Scientist: The target is a YCII-related domain-containing protein from Actinomycetota: MRYFFAVIANQQGEVLADHDEMTKIDAFNEKIEDAGQRVMAAGIASPDKAFTFDNRKGRNQRFSGQAINSEMFMAGFWVIEANNDTVAHALAAEASFACNRLIEVRPFLHQVINS

The starting design is a 94-residue minibinder: MKKKKLSSKQRAKFLDRGAEVVDTAADSEEQEEIGIQIIAAFGLMDLFAENPELYKEFAKMLKELKEEAKKDPKLQKIFDQVEKVKDEVAEEEN

The two are predicted to dock like this:
């Protein structure tokens, strides 16, 4: 099963990991990658680089900044392959320690992929 | 006795089997949460085994989790079984 791990920061200085954080993140990534648990991961730019588009019902609107009105924002993510929620949550606890940030975990919605 | 560091494949097996212990034995959200913390603490201790300060920090965390688990027979069982799973996986071939 696949899970989205949102890396949540609360200040712009947390967007980039420092050297010690990168060392821990690299160790975590190596183990989960070798185990086939890391589908994808990336850091993403801070909200000052964000644009939000709102074309719900043809509104045709765009504005600078994040869509969610919060001081917290997503600074990166993992897409994780794990057998169940309990494994995914244990991995999220490790990820949170390694990157020293909040990890918000949500399973991917079940969907039939026609291929 | 020197503890063997888990390979990536052994670590994945530890996580899977540790999760099975928690899913089978936990009856409440609180027991599940603490069980996940136990699994993660063992995982982090192994992951950072070559860093003496981090290893010591996680060993202390596990000692605290073990003391908390003594208050609840199901948590005591979960802790002991997760620790046993880690030792068993360490002795298996990749």
């Amino acid at each position: 099963m696949r899970y989205f791990f949102a890396v949540i920061a609360n200040q712009q200085g947390e967007v980039l990991a420092d050297h010690d954080e990168m060392t821990k993140i690299d160790a975590f990534n190596e183990k989960i990658e070798d185990a086939g648990q890391r589908v994808m991961a990336a850091g993403i730019a801070s909200p000052d680089k964000a644009f939000t588009f709102d074309n719900r019902k043809g509104r045709n609107q765009r504005f600078s900044g994040q869509a969610i009105n919060s001081e917290m924002f997503m600074a990166g993510f993992w897409v994780i392959e794990a057998n169940n929620d309990t494994v995914a949550h244990a991995l999220a606890a490790e990820a949170s320690f390694a990157c020293n940030r909040l990890i918000e975990v949500r399973p991917f919605l079940h969907q039939v992929i026609n291929s | 006795m020197k503890k063997k560091k888990l390979s990536s494949k052994q670590r994945a097996k530890f996580l899977d089997r540790g999760a099975e212990v928690v899913d089978t034995a936990a009856d409440s959200e609180e027991q599940e949460e603490i069980g996940i913390q136990i699994i993660a603490a063992f995982g982090l201790m192994d992951l950072f085994a070559e860093n003496p300060e981090l290893y010591k920090e996680f060993a202390k965390m596990l000692k605290e989790l073990k003391e908390e688990a003594k208050k609840d027979p199901k948590l005591q069982k979960i802790f002991d079984q997760v620790e046993k799973v880690k030792d068993e996986v360490a002795e298996e071939e990749n």

Where do they meet?

Colleague: Mainly along two target helices, one bearing Lys24, Lys31 and Asp34, the other running from Thr86 past Phe97. All structures and effects here come from comparing computed models, not from measurement.

Scientist: What happens in round one, with the binder's Asn51 to Lys and Leu54 to Ile?

Colleague: Predicted affinity is higher, so this becomes the working design. Ile54 keeps leucine's contacts with target Lys24 and Phe97, while Lys51 only grazes target Thr23. The gain may be indirect: binder Phe48 now reaches target Ala27, and binder Glu57 forms a salt bridge with target Lys24 and rests against Phe97.

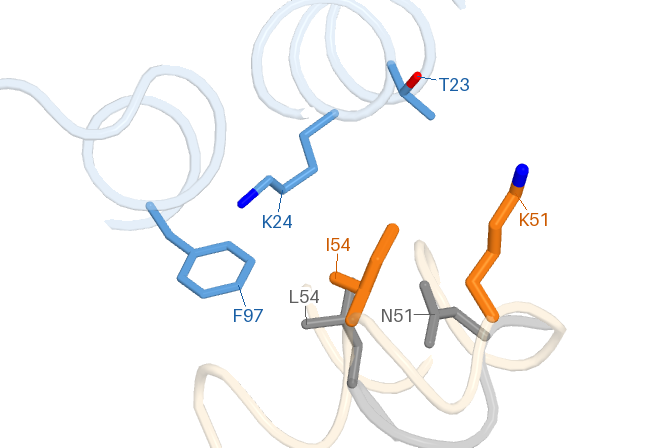
Leu54 to Ile and Asn51 to Lys near target Thr23, Lys24 and Phe97, with old side chains gray, new ones orange and target residues blue. Here and below, any dashes link polar atoms that lie close in one sampled model; the text counts only contacts that most of the models share.

Scientist: And Ser7 to Glu with Ser8 to Glu?

Colleague: Computed binding goes down sharply. Ser8 hydrogen-bonds to target Asp34, whereas Glu8 puts a negative charge beside it, probably causing repulsion. Binder Leu6 also loses its backbone hydrogen bond to target Lys31.

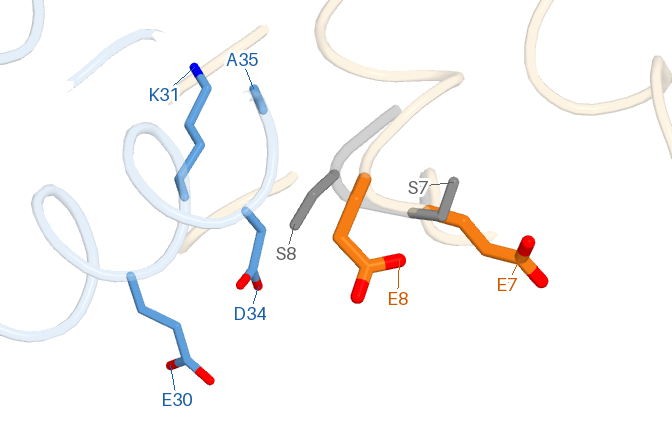
Ser7 and Ser8 to Glu near target Lys31 and Asp34.

Scientist: Arg11 to Gln and Ile36 to Thr?

Colleague: That comes out far behind in the prediction. Gln11 hydrogen-bonds to target Lys31 but lacks arginine's salt bridge to Glu94. The smaller, polar Thr36 keeps target His89 and Ala90 but loses Thr86. Either could matter.

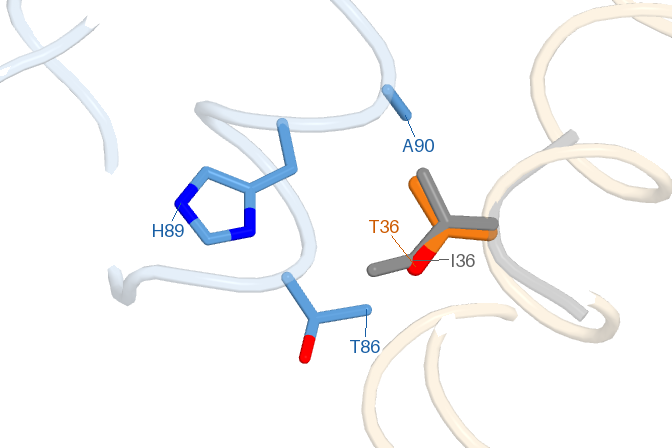
Ile36 to Thr beside target Thr86, His89 and Ala90.

Scientist: What about Leu15 to Trp and Ala40 to Ile?

Colleague: They are predicted to diminish binding greatly, leaving no reliable placement for the binder. Leu15 lies against target Leu91 and Ala40 close to Ala93, so larger side chains may not fit.

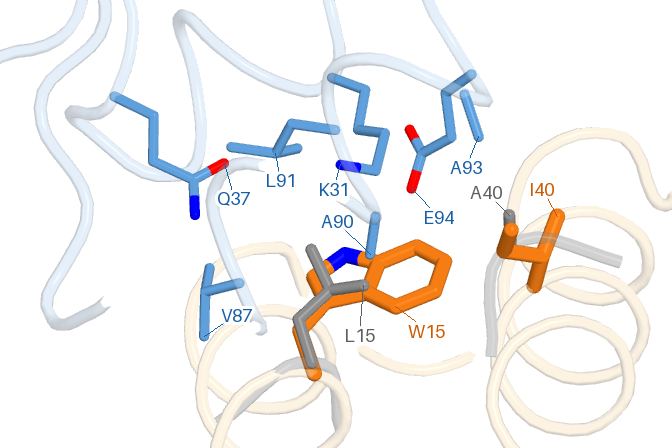
Leu15 to Trp and Ala40 to Ile near target Leu91 and Ala93.

Scientist: Leu15 to Val with Ile36 to Tyr?

Colleague: Predicted affinity is much lower, and the docking is uncertain. Valine may fall short of target Leu91, while tyrosine could crowd isoleucine's seat against target Thr86, His89 and Ala90.

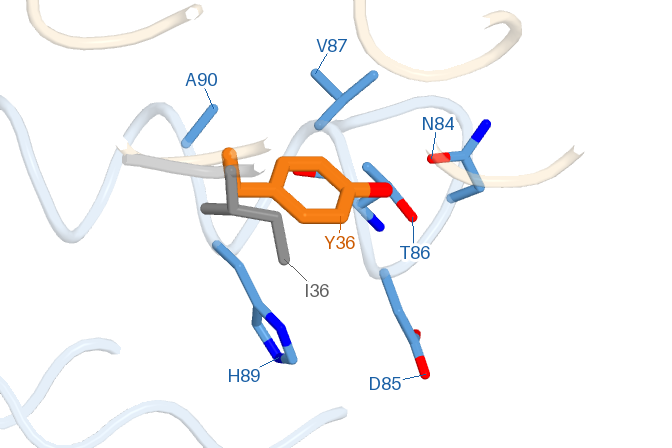
Ile36 to Tyr, laid onto the earlier pose, near target Thr86, His89 and Ala90.

Scientist: How do Asp16 to Glu and Leu47 to Gln fare?

Colleague: They fall far behind in the prediction. Glu16 retains the hydrogen bond to target Asn83. Leu47 spans target Ala27, Phe28 and Lys31, but polar Gln47 touches only Ala27, making lost nonpolar contact the likelier cause.

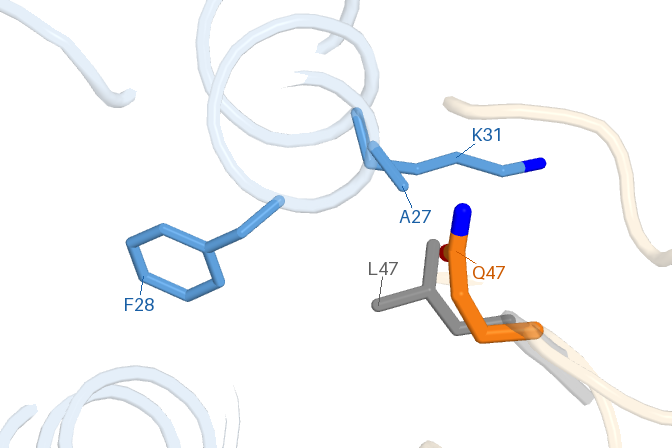
Leu47 to Gln beside target Ala27, Phe28 and Lys31.

Scientist: Asp23 to Glu and Glu57 to Ala?

Colleague: Computed binding drops steeply. Glu23 preserves the hydrogen bond to target Thr86, but Ala57 gives up both the salt bridge to target Lys24 and the contact with Phe97, which plausibly explains it.

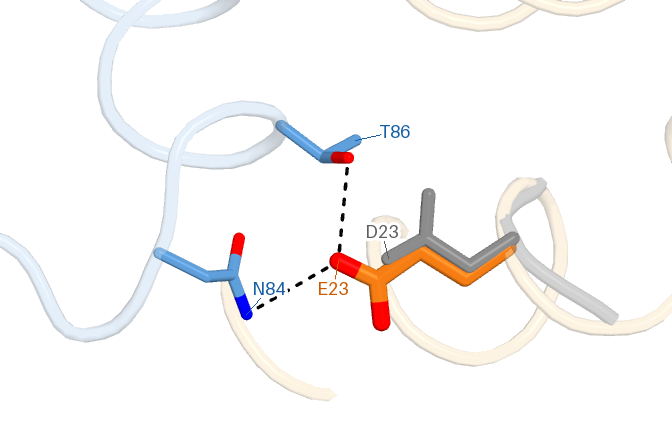
Asp23 to Glu near target Asn84 and Thr86.

Scientist: Then Glu32 to Asp with Ile39 to Asn?

Colleague: Predicted affinity is far lower, with no trustworthy binding arrangement. Glu32 only skims target Thr86, whereas Ile39 covers target Ala90, whose methyl group offers asparagine no hydrogen bond.

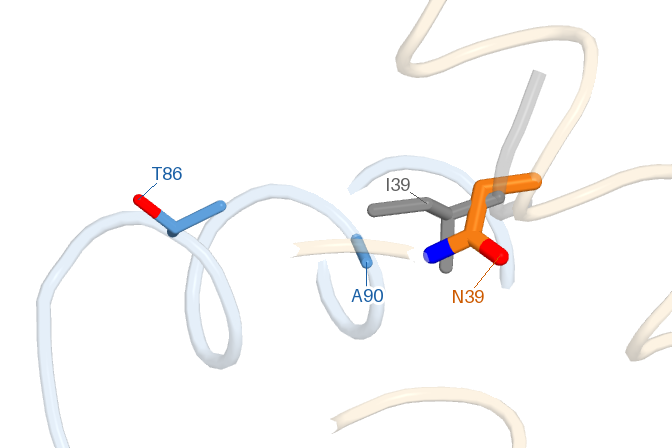
Ile39 to Asn near target Thr86 and Ala90.

Scientist: What do Asp16 to Asn and Phe48 to Tyr do?

Colleague: They are predicted to boost binding, and both join the working design. Asn16 sheds a charge but still hydrogen-bonds to target Asn83. Tyr48 keeps the ring's contacts with target Lys24, Ala27 and Phe97 and adds a hydrogen bond to the Lys24 backbone. That may supply the gain, though neither swap appears alone.

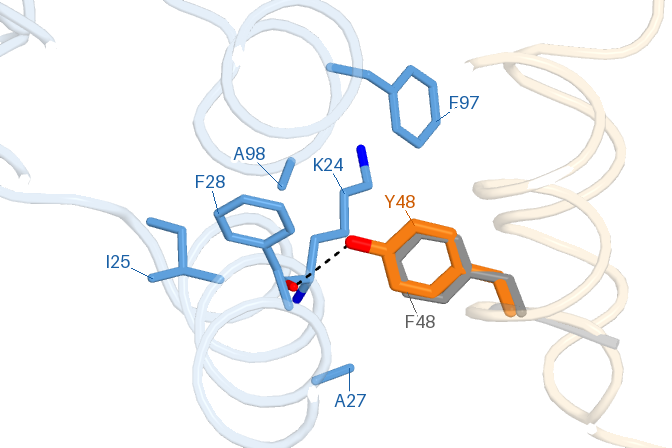
Phe48 to Tyr among target Lys24, Ala27 and Phe97.

Scientist: Leu15 to Ala and Tyr48 to Met?

Colleague: Computed binding goes down heavily, and the binder's position becomes doubtful. Alanine probably cannot reach target Leu91, and methionine lacks tyrosine's ring and hydroxyl.

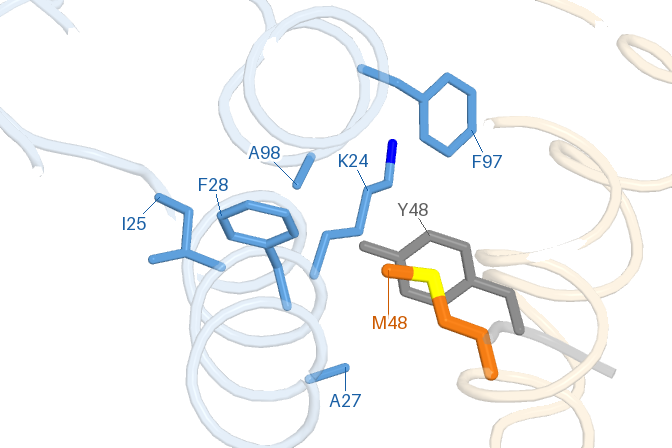
Tyr48 to Met near target Lys24, Ala27 and Phe97.

Scientist: And Arg11 to Leu with Leu47 to Val?

Colleague: The pair trails by a wide margin in the prediction. Leu11 still touches target Lys31 but cannot form the Glu94 salt bridge. Val47, though nonpolar, is shorter and misses target Phe28.

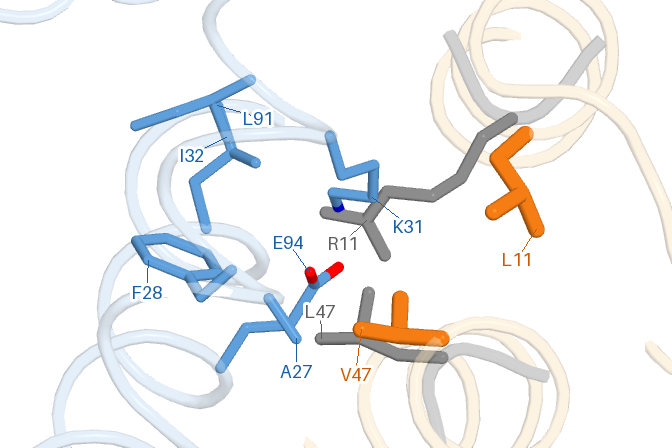
Arg11 to Leu and Leu47 to Val near target Phe28, Lys31 and Glu94.

Scientist: Arg11 to Gln, this time with Leu47 to Glu?

Colleague: Predicted affinity is much lower. The bridge to target Glu94 disappears again, and Glu47 loses target Phe28 and Lys31, despite the lysine's opposite charge. Binder Tyr48 also loses its hydrogen bond, suggesting the disturbance spreads.

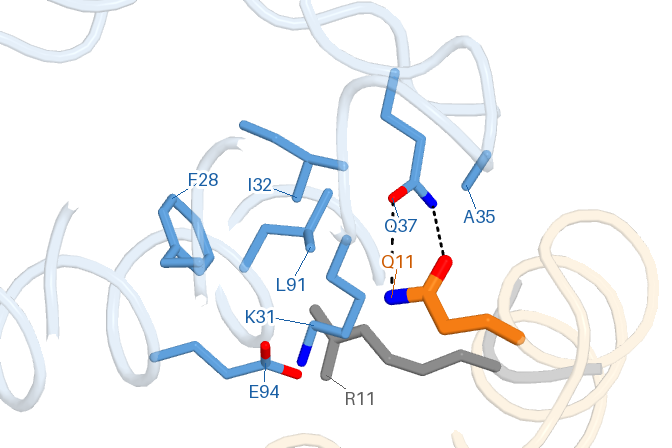
Arg11 to Gln near target Lys31 and Glu94.

Scientist: What about Ser8 to Leu and Ala19 to His?

Colleague: They are predicted to diminish binding severely, and no dependable complex emerges. Leucine's side chain cannot replace serine's hydrogen bond to target Asp34, and histidine may be too bulky where Ala19 meets target Thr86.

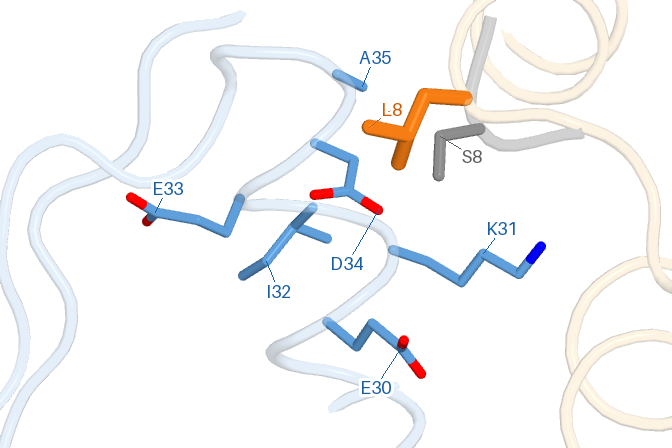
Ser8 to Leu, laid onto the earlier pose, near target Asp34 and Ala35.

Scientist: Ala12 to Phe with Ile39 to Trp?

Colleague: That lands far behind in the prediction, with the docking unresolved. Ala12 already brushes target Ala35 and Gln37, and Ile39 meets Ala90, so there may be no room for rings.

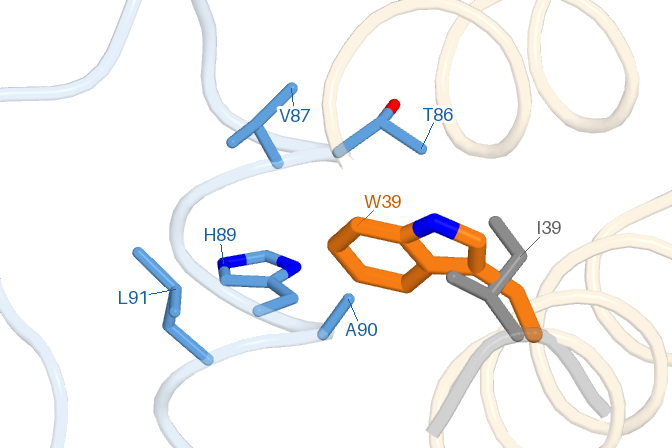
Ile39 to Trp, laid onto the earlier pose, near target Ala90.

Scientist: Ile39 to Glu and Tyr48 to Leu?

Colleague: Computed binding falls a long way, again without a credible placement. Glutamate would probably bury a charge against target Ala90, and leucine cannot reproduce tyrosine's bond to the target's Lys24 backbone.

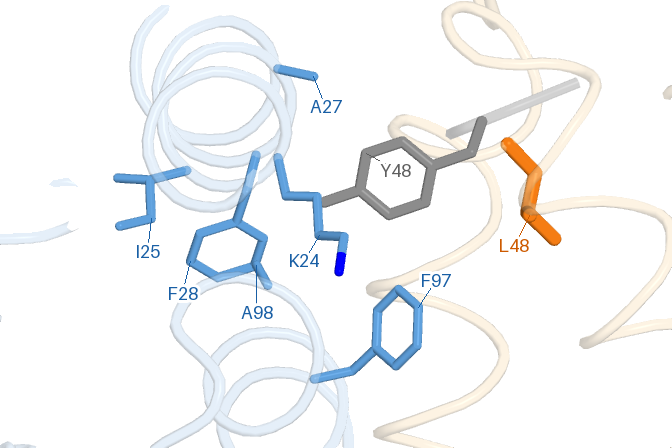
Tyr48 to Leu, laid onto the earlier pose, near target Lys24 and Phe97.

Scientist: How about Leu15 to Phe and Leu47 to Met?

Colleague: Predicted affinity is far lower. Yet Phe15 adds target Ala90 and Glu94 to its Leu91 contact, and Met47 keeps leucine's partners, so these contacts don't explain it. Elsewhere, binder Glu57 loses its bridge to target Lys24 and binder Ala40 leaves target Ala93, hinting at a shifted fit.

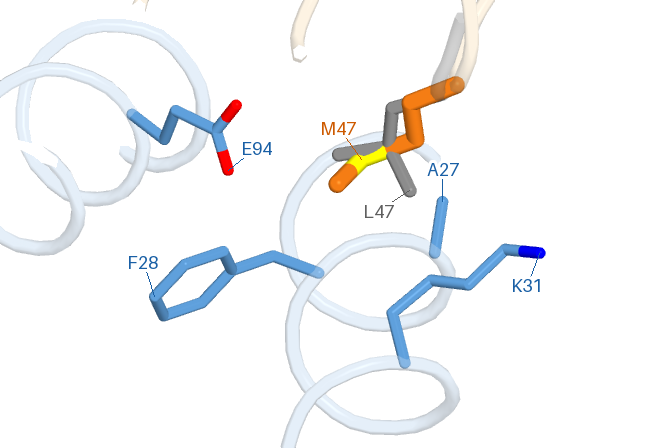
Leu47 to Met beside target Ala27, Phe28 and Lys31.

Scientist: Gln37 to Tyr with Tyr48 to Asp?

Colleague: Computed binding goes down sharply. Tyr37 settles against target Ala93, but Asp48 abandons target Lys24 and Phe97 and scarcely reaches Ala27. The new contact apparently cannot compensate.

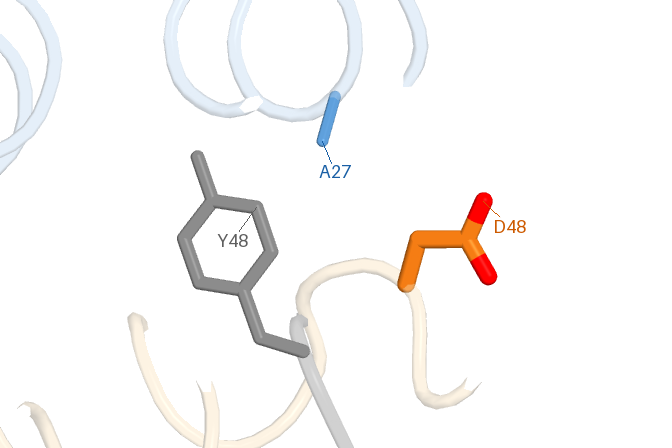
Tyr48 to Asp near target Ala27, with the old binder laid onto the new pose.

Scientist: Leu15 to Val and Glu57 to Tyr?

Colleague: They come out far behind in the prediction. Val15 touches target Val87 instead of Leu91, and Tyr57 finds no lasting partner, forfeiting target Lys24 and Phe97. Binder Asn16 also loses its bond to target Asn83.

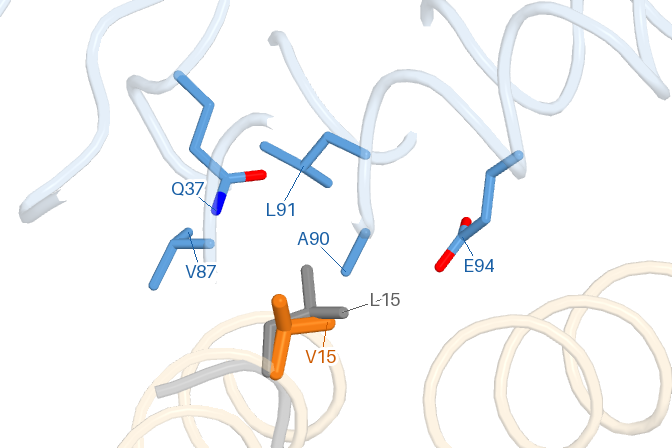
Leu15 to Val near target Val87 and Leu91.

Scientist: And Leu6 to Met with Gly43 to Asn?

Colleague: Predicted affinity is lower. Met6 keeps the backbone bond to target Lys31, and Asn43 adds a hydrogen bond to target Glu94, which glycine only grazes. The contacts leave this decline unexplained.

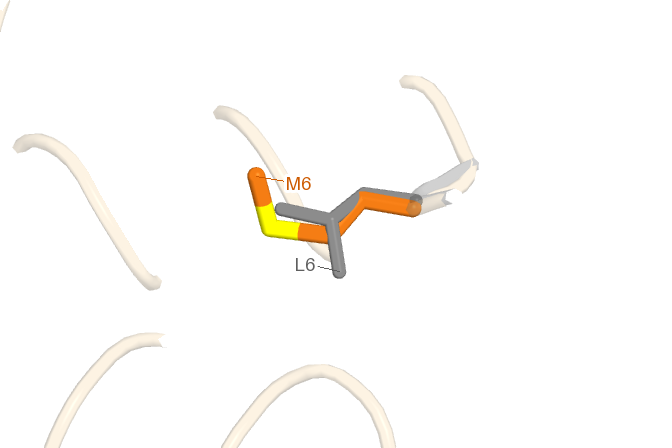
Leu6 to Met, with no target residue close enough to be drawn.

Scientist: Which design is best overall?

Colleague: The working design from round nine, carrying Asp16 to Asn, Phe48 to Tyr, Asn51 to Lys and Leu54 to Ile. Its interface is confidently modelled, and its predicted binding far exceeds the starting design's: MKKKKLSSKQRAKFLNRGAEVVDTAADSEEQEEIGIQIIAAFGLMDLYAEKPEIYKEFAKMLKELKEEAKKDPKLQKIFDQVEKVKDEVAEEEN

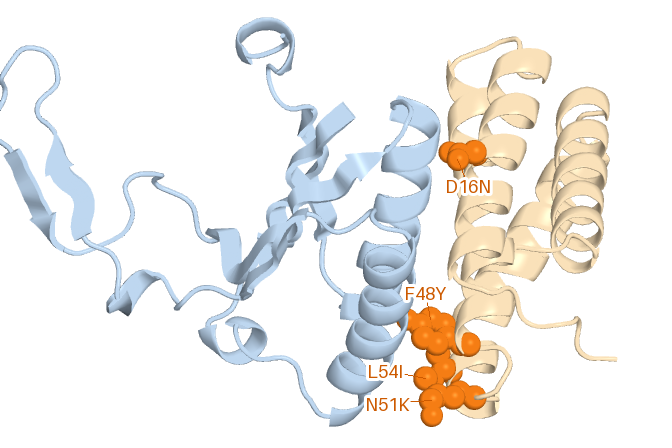
The whole final complex, target pale blue and binder pale orange, with side chains that differ from the start as orange spheres.

Scientist: So what does this target want from a binder?

Colleague: The swaps all come in pairs, so individual preferences are inferences. The predictions favor medium-sized nonpolar side chains at the center: Leu15 on target Leu91, Ile36 and Ile39 around target Ala90, and Leu47 against target Phe28. Binder Leu44, Ile54 and Phe58 surround target Phe97, joined by Tyr48, whose ring and hydroxyl suit the spot by target Lys24.

Around these, they favor matched polar partners: Arg11 for target Glu94, Glu57 for target Lys24, Ser8 for target Asp34, Asn16 for target Asn83 and Asp23 for target Thr86. They argue against resizing the central side chains or making them polar, enlarging binder Ala12, Ala19 or Ala40, placing an acid beside target Asp34, and giving up either salt bridge.